# Editing an antibody Fv against phosphoribosyl-ATP pyrophosphatase

The target was phosphoribosyl-ATP pyrophosphatase from Euryarchaeota.

Target sequence: MILDELYDVLMDRKINPKEGSYTSKLLYHQKGVNKILEKLGEECVELILAVKDGKREEIVYETADLVYHLLVLLVKLDIKLEEIWKELERRRK

Starting Fv, numbered sequentially along each chain: VH: EVKLQESGGGLVQPGGSMKLSCVASGFTFEEYIASWVRQSPEKGLEWVAEIDTSSLSYATHYAESVKGKFIISRDDSKSRLYLQMNSLRAEDTGIYYCVLTYGFDGYFQYWGQGTSVTVSS VL: DIQLTQSPAFMAASPGEKVTITCSVSSSINTNDLHWYQQKSETSPKPWIYGTEFLGSGVPVRFSGSGSGTSYSLTISSMEAEDAATYYCQQNRYYPYTFGGGTKLEIK

Co-folded model of the target and the binder:
């Protein structure tokens, strides 16, 4: 539910770009997908640092940021969230 | 047109109480995290409190200086934000702004014009 | 609490000058968590730069933002009269959210 709702909001920011929206700025950045990839790399580093610090709240915060940017990438590439779910389900069996 | 309008400010004696209100129009208020930010010449801009959306069970957070004294609340059906201020002191004097944040944007996106609160004998 | 220290507190610049305002943060934060607001007299603050580098709605391209960790800046490549205002940095990584003390920028 939460991830599906998030994906839909991010897709709306692609279809109906909004001034002042961080998501729309990432999706339509002049560097293209590379801007999203830069942010994803930064969030990965921040998560690693949060784990090394050992604080649960920081780990949750950085994990959420990482998931958010991962979903922005999927929206940019027109990959539906259902495709990810199908691959995960295939592996569960 | 997105608009935020605060009301309820004025002069109040130390120890007194006051309730601020903010009405939102021109957008879906319930989708935004709502906050109060105050401004004074002595302390500048100060975040006071926030209240999350219904999807986060309207969780609240307060600045330490107002914890236990102020109560933030919202009524999404009326597109209103409130701040109940109790046990007021001189350092609570300032202009109080209603502000909204779309959660994944993070910054204070929409600001009202502010309502003035003066705590003085 | 995360303290934000802005420098300078006050400055004046001639038309065309480059202006740089700094915000020092007492502990490292993510670039996504640092924002700038412009305030002109008798008005409320306006979002100006968010996530360190992204320009708010209607903000001229002569403005830019940069930084990471504990050091952030707002730059005006060529000062114009309408840029005279007070600028505040703000962080939303850690409660309580905090603002810098402001930089009052005037035109010469």
């Amino acid at each position: 539910m939460i991830l599906d709702e998030l994906y839909d909001v991010l897709m709306d920011r692609k279809i109906n770009p909004k001034e002042g929206s961080y998501t729309s700025k990432l999706l339509y950045h002049q560097k293209g997908v590379n801007k999203i990839l830069e942010k994803l790399g930064e969030e990965c580093v921040e998560l690693i640092l949060a784990v090394k610090d050992g604080k649960r709240e920081e780990i949750v915060y950085e994990t959420a940021d990482l998931v958010y940017h991962l979903l922005v990438l999927l929206v940019k590439l027109d990959i539906k969230l259902e495709e990810i779910w199908k691959e995960l389900e295939r592996r569960r069996k | 047109e997105v608009k935020l309008q605060e009301s309820g400010g004025g002069l109040v004696q130390p120890g007194g109480s006051m309730k601020l209100s903010c009405v939102a129009s021109g957008f879906t208020f319930e989708e935004y995290i709502a906050s109060w930010v105050r401004q004074s010449p002595e302390k500048g801009l100060e975040w006071v409190a926030e209240i999350d959306t219904s999807s986060l069970s309207y969780a609240t957070h307060y600045a330490e200086s107002v914890k236990g004294k102020f109560i933030i609340s919202r009524d999404d059906s009326k597109s209103r934000l409130y701040l109940q201020m109790n046990s007021l002191r001189a350092e609570d004097t300032g202009i109080y702004y209603c502000v909204l944040t779309y959660g994944f944007d993070g910054y204070f996106q929409y600001w009202g014009q502010g309502t003035s609160v003066t705590v003085s004998s | 609490d995360i303290q934000l220290t802005q420098s300078p507190a006050f400055m004046a610049a001639s038309p065309g000058e480059k202006v740089t305002i700094t915000c020092s943060v007492s502990s490292s934060i993510n670039t996504n968590d640092l924002h700038w607001y412009q305030q002109k007299s008798e008005t409320s603050p306006k979002p100006w730069i968010y996530g360190t580098e992204f320009l708010g709605s209607g903000v001229p391209v002569r403005f830019s933002g940069s930084g990471s960790g504990t050091s952030y800046s707002l730059t005006i490549s060529s000062m114009e009269a309408e840029d005279a205002a007070t600028y505040y940095c703000q962080q939303n990584r850690y409660y309580p959210y905090t603002f810098g003390g402001g930089t009052k920028l005037e035109i010469k």

All structures and binding outcomes here were computed, and none was measured in an experiment.

## 1. Light-chain N30→K

The variant bearing light-chain N30→K was predicted to bind far worse than the parent sequence. In CDR-L1, the asparagine had rested against target E46 and hydrogen-bonded to target E62. A lysine might have suited these acidic neighbours, but the variant could not be placed reliably on the target, leaving no contacts to explain the loss. The edit was dropped.

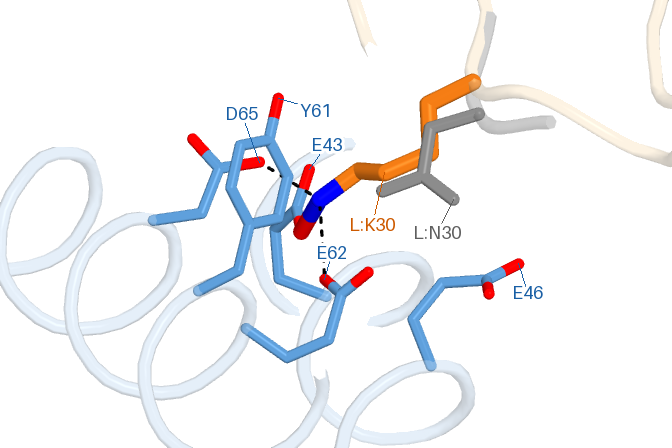
Light-chain N30→K near target E43, E46, Y61, E62 and D65, with the old side chain gray, the new one orange and target residues blue. These views use one predicted model apiece and draw its polar contacts as dashes; a bond that most other predictions lack is treated as absent in the text.

## 2. Heavy-chain F104→L

Heavy-chain F104→L brought a predicted gain in affinity. Both side chains at this CDR-H3 position lay against target L6 and Y68, a hydrophobic patch on the helices. Elsewhere, light-chain N32 traded its hydrogen bonds to target Y22, K39 and E43 for one to D65. The smaller, more flexible leucine may have fitted the patch more comfortably, though its unchanged partners left the cause uncertain. This variant became the parent sequence.

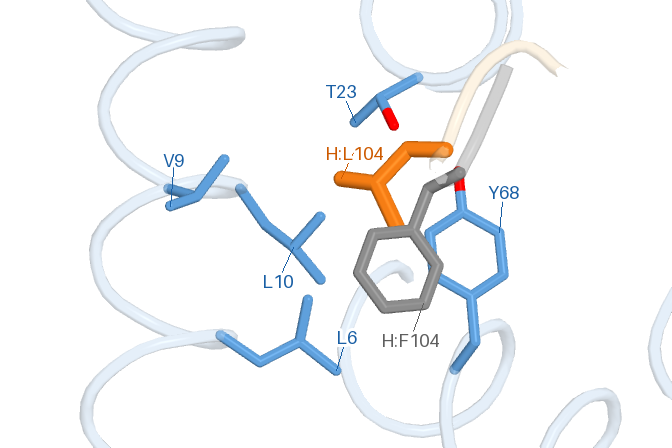
Heavy-chain F104→L with target L6, V9, L10, T23 and Y68.

## 3. Light-chain N30→K

With light-chain N30→K made on the new parent sequence, predicted binding was essentially unaffected. The asparagine's hydrogen bonds to target E43, E62 and D65 became salt bridges, and contact with E46 remained. However, light-chain N32 lost its bond to target D65, and light-chain E53 lost its salt bridge to target K39. These losses may have offset the new charge pairs. Lysine was tolerated in this background but had helped in neither, so asparagine stayed.

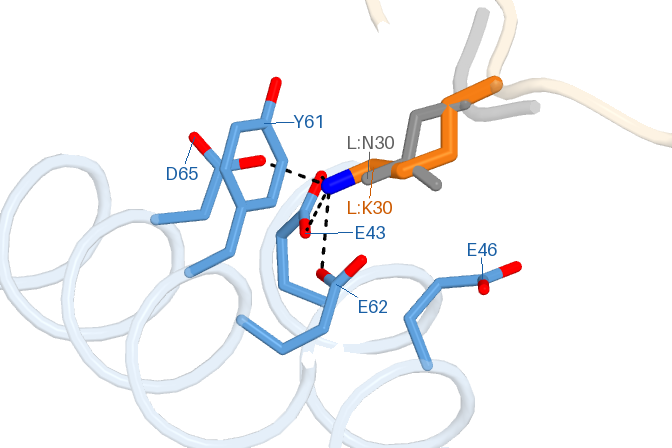
Light-chain N30→K among target E43, E46, Y61, E62 and D65.

## 4. Light-chain R93→M

Light-chain R93→M appeared to hurt predicted binding severely. The CDR-L3 arginine had formed salt bridges with target E58 and E62 while lying against Y61. Methionine offered a long side chain without the charge, and no trustworthy binding arrangement emerged. Pairing with the acidic helix was probably important here, and arginine was retained.

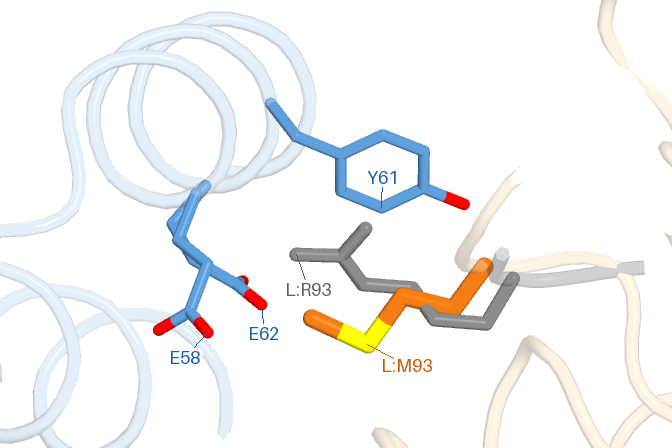
Light-chain R93→M beside target E58, Y61 and E62.

## 5. Light-chain S57→R

When light-chain S57→R was introduced, computed affinity held steady. The CDR-L2 serine had touched and hydrogen-bonded to E19 in a target loop, and arginine kept the contact while forming a salt bridge. A charge pair on a loop may gain little once the costs of shedding water and restraining a long side chain are paid. The edit was not kept.

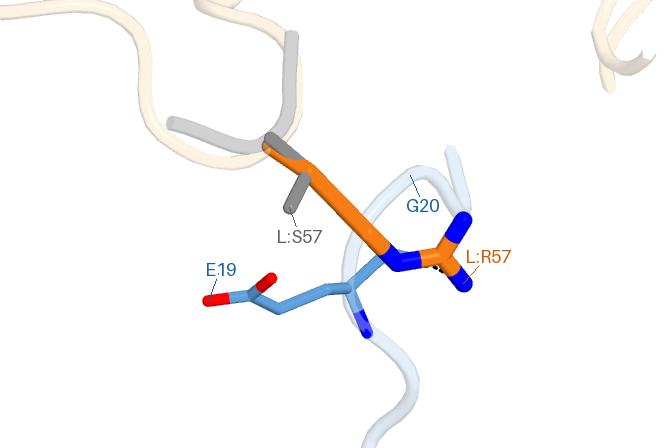
Light-chain S57→R next to target E19 and G20.

## 6. Light-chain T31→V

Versus the parent sequence, the light-chain T31→V variant was predicted to be a much weaker binder. The CDR-L1 threonine had hydrogen-bonded to target K39, whereas valine, similar in shape but lacking a hydroxyl, only grazed K39 and E42. Light-chain N30 also lost its contact with target E46, and both N30 and light-chain N32 lost bonds to target D65, although N32 gained one to E43. The edit seemed to disturb the loop's fit beyond a single bond, and it was discarded.

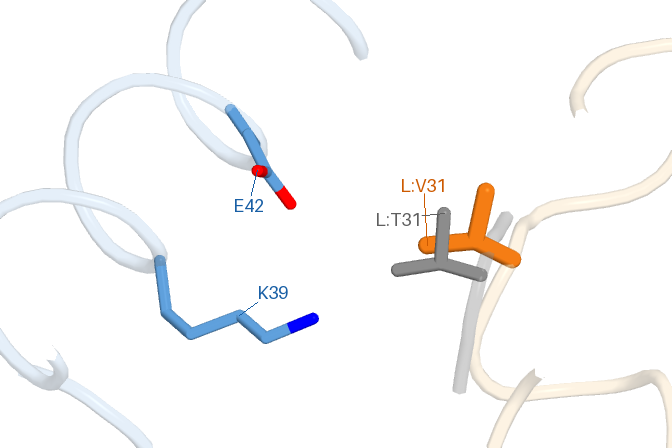
Light-chain T31→V with target K39 and E42.

## 7. Heavy-chain L104→W

The binder carrying heavy-chain L104→W was expected to hold the target less well than the parent sequence. Tryptophan still met target L6 and Y68. Heavy-chain Y102 gained contact with target V9, while light-chain N32 exchanged its packing against target Y22 for hydrogen bonds to Y22 and E43. Since leucine had outperformed both aromatic residues, the patch appeared to prefer less bulk. Leucine stayed.

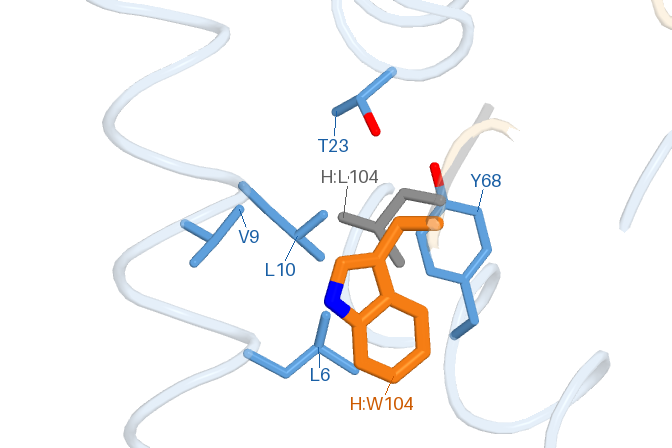
Heavy-chain L104→W with target L6, V9, L10, T23 and Y68.

## 8. Heavy-chain Y102→S

Heavy-chain Y102→S registered as a predicted loss of affinity. The CDR-H3 tyrosine had leaned on target R13, which serine scarcely reached. Heavy-chain L104 shifted from target L6 to L10, and light-chain N32 hydrogen-bonded to target Y22 and K39 instead of packing against Y22. The ring probably gave the arginine a broad surface and helped position the loop. Tyrosine was retained.

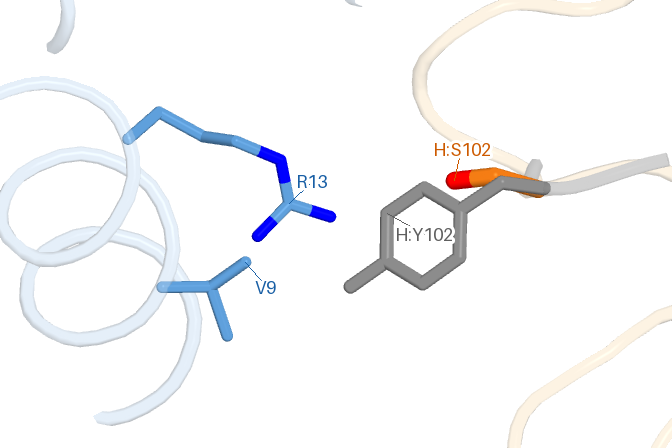
Heavy-chain Y102→S near target V9 and R13.

## 9. Heavy-chain Y32→D

For heavy-chain Y32→D, modelled binding was about the same. The CDR-H1 tyrosine had only brushed target K18, and aspartate made no lasting contact despite its complementary charge. The ring seemed to contribute little, and the shorter acid may have been out of reach of the lysine. The parent sequence was unchanged.

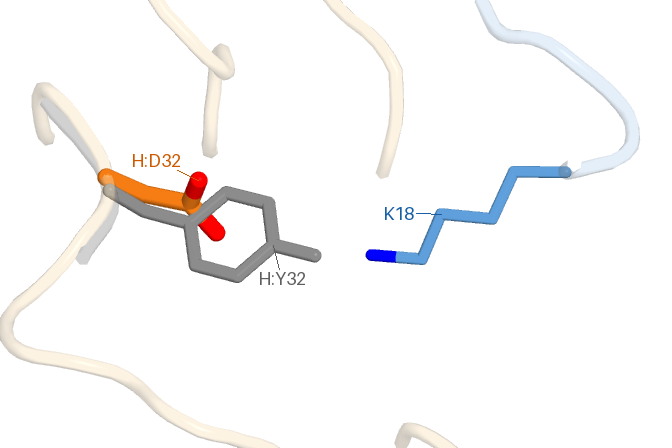
Heavy-chain Y32→D near target K18.

## 10. Heavy-chain Y32→K

Heavy-chain Y32→K looked very damaging to predicted binding. In place of the tyrosine's faint contact with target K18, there was no dependable placement of the complex. Because aspartate had been tolerated, losing the ring was an unlikely cause. Repulsion between the new lysine and K18 was plausible but unconfirmed. The edit was dropped.

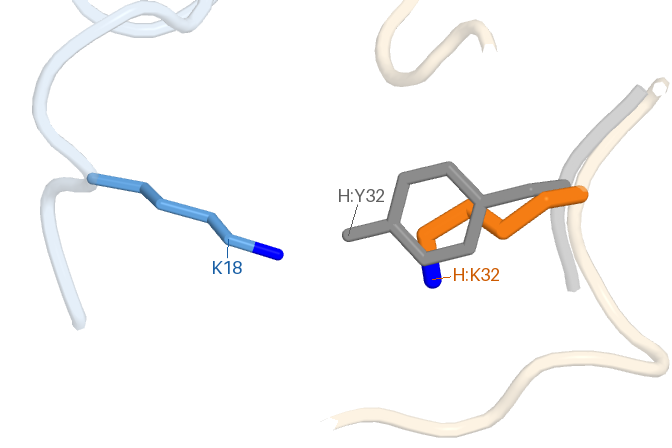
Heavy-chain Y32→K near target K18, with the variant laid onto the earlier design's pose.

## 11. Light-chain T31→Q

With light-chain T31→Q, computed affinity fell sharply. Glutamine hydrogen-bonded to target K39 just as threonine had, so the contacts did not explain the drop. Valine had preserved the shape and glutamine the bond, yet both fared badly. The position may have needed compact size and a polar group together, and threonine stayed.

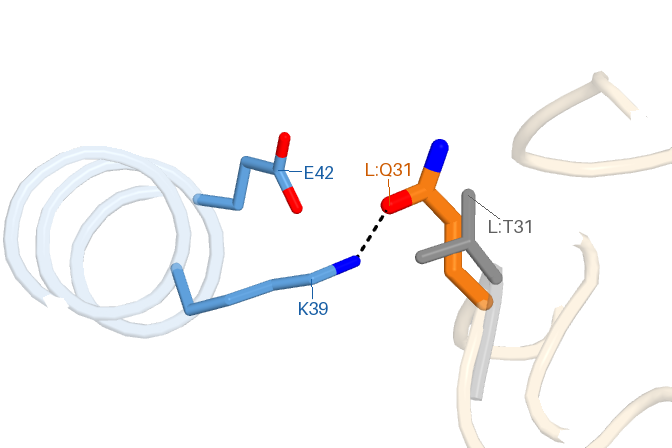
Light-chain T31→Q with target K39 and E42.

## 12. Light-chain F54→L

Compared with the parent sequence, the light-chain F54→L variant was predicted to bind far more weakly. The CDR-L2 phenylalanine had nestled against target Y22 and K25, and with leucine the binding arrangement became uncertain. A flat ring probably suited the tyrosine and the lysine's hydrocarbon stem better than a branched chain did. The substitution favored at heavy-chain 104 thus did not transfer to this site and was not kept.

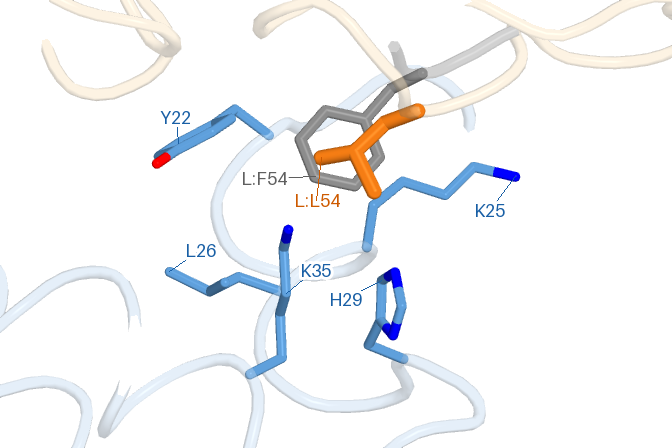
Light-chain F54→L among target Y22, K25, L26, H29 and K35.

## 13. Heavy-chain G106→R

The variant bearing heavy-chain G106→R was predicted to bind better than the parent sequence. The CDR-H3 glycine had made no persistent target contact, whereas arginine hydrogen-bonded to target Y61 and formed a salt bridge with D65. Light-chain N32 gave up target D65 and its packing against Y22, bonding to K39 and E43 instead, and light-chain N30 lost contact with target E46. The gain probably came from reaching the acidic helix from a previously unused position. This variant became the parent sequence.

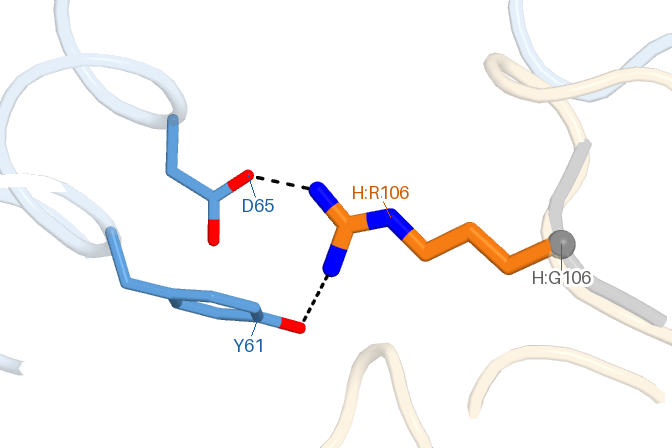
Heavy-chain G106→R with target Y61 and D65.

## 14. Heavy-chain E31→K

Heavy-chain E31→K left predicted affinity about where it was. Neither residue at this CDR-H1 position engaged the target consistently, which probably explained why reversing the charge mattered so little. The edit was not carried forward.

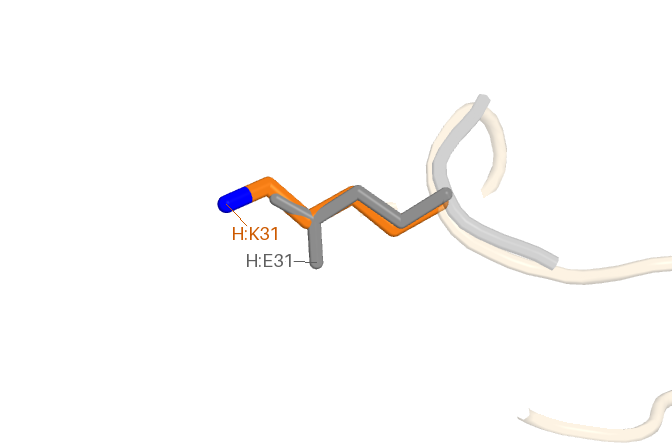
Heavy-chain E31→K, with no target residue close enough to be drawn.

## 15. Heavy-chain Q109→E

In the case of heavy-chain Q109→E, modelled binding hardly moved. The CDR-H3 glutamine had skimmed target G20, and glutamate skimmed E19. Such marginal contact was presumably too weak for the like charges to carry a cost. Glutamine stayed.

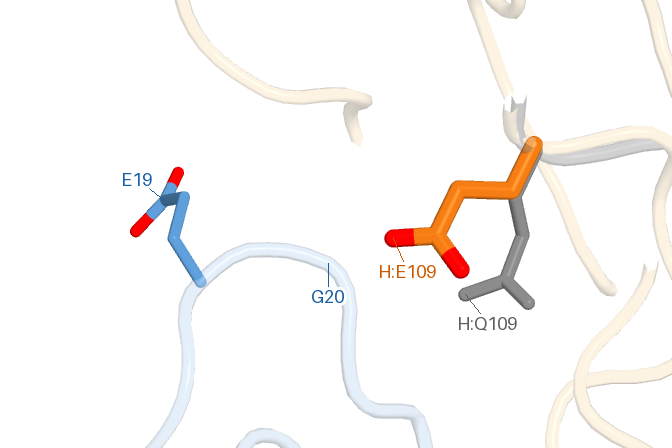
Heavy-chain Q109→E near target E19 and G20.

## The final design and what the target wants

The best design was variant 13, carrying heavy-chain F104→L/G106→R, and it was predicted to bind far better than the starting Fv, with a confidently modelled interface.

Final sequence: VH: EVKLQESGGGLVQPGGSMKLSCVASGFTFEEYIASWVRQSPEKGLEWVAEIDTSSLSYATHYAESVKGKFIISRDDSKSRLYLQMNSLRAEDTGIYYCVLTYGLDRYFQYWGQGTSVTVSS VL: DIQLTQSPAFMAASPGEKVTITCSVSSSINTNDLHWYQQKSETSPKPWIYGTEFLGSGVPVRFSGSGSGTSYSLTISSMEAEDAATYYCQQNRYYPYTFGGGTKLEIK

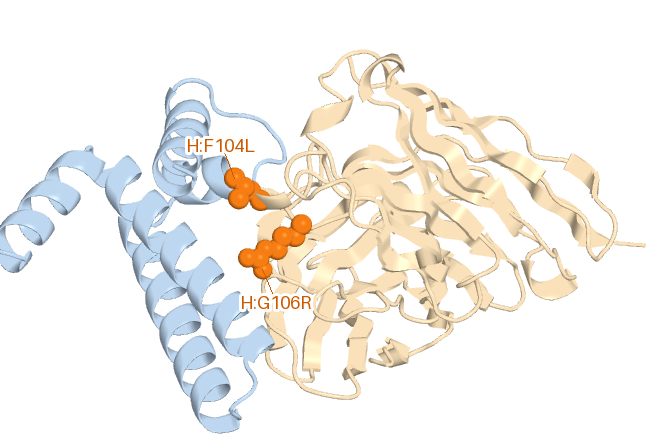
The final complex, with the target pale blue, the binder pale orange and the side chains that differ from the start as orange spheres.

The predictions favored nonpolar side chains matched to each patch: leucine over larger aromatics at heavy-chain 104 against target L6 and Y68, but rings at light-chain 54 against target Y22 and K25 and at heavy-chain 102 near target R13. On the acidic helix bearing target E58, Y61, E62 and D65, they favored arginine at light-chain 93 and heavy-chain 106. At light-chain 31, near target K39, they favored small, polar threonine.

Unedited residues completed the modelled interface. Heavy-chain D105 and Y107 and light-chain Y50 held target G20 to Y22. Light-chain N32, D33, E53, L55 and Y94 made polar contacts with target K39 and E43, Y61, K35, K25 and E58, respectively.

The predictions argued against removing the rings at light-chain 54 and heavy-chain 102, neutralizing light-chain R93, replacing light-chain T31 with valine or glutamine, and placing lysine at heavy-chain 32 near target K18. Turning existing hydrogen bonds into salt bridges at light-chain 30 or 57 brought no predicted benefit, nor did changing charge at the peripheral heavy-chain 31 and 109. Added charge was favored only where it gave an unused position new partners on the target.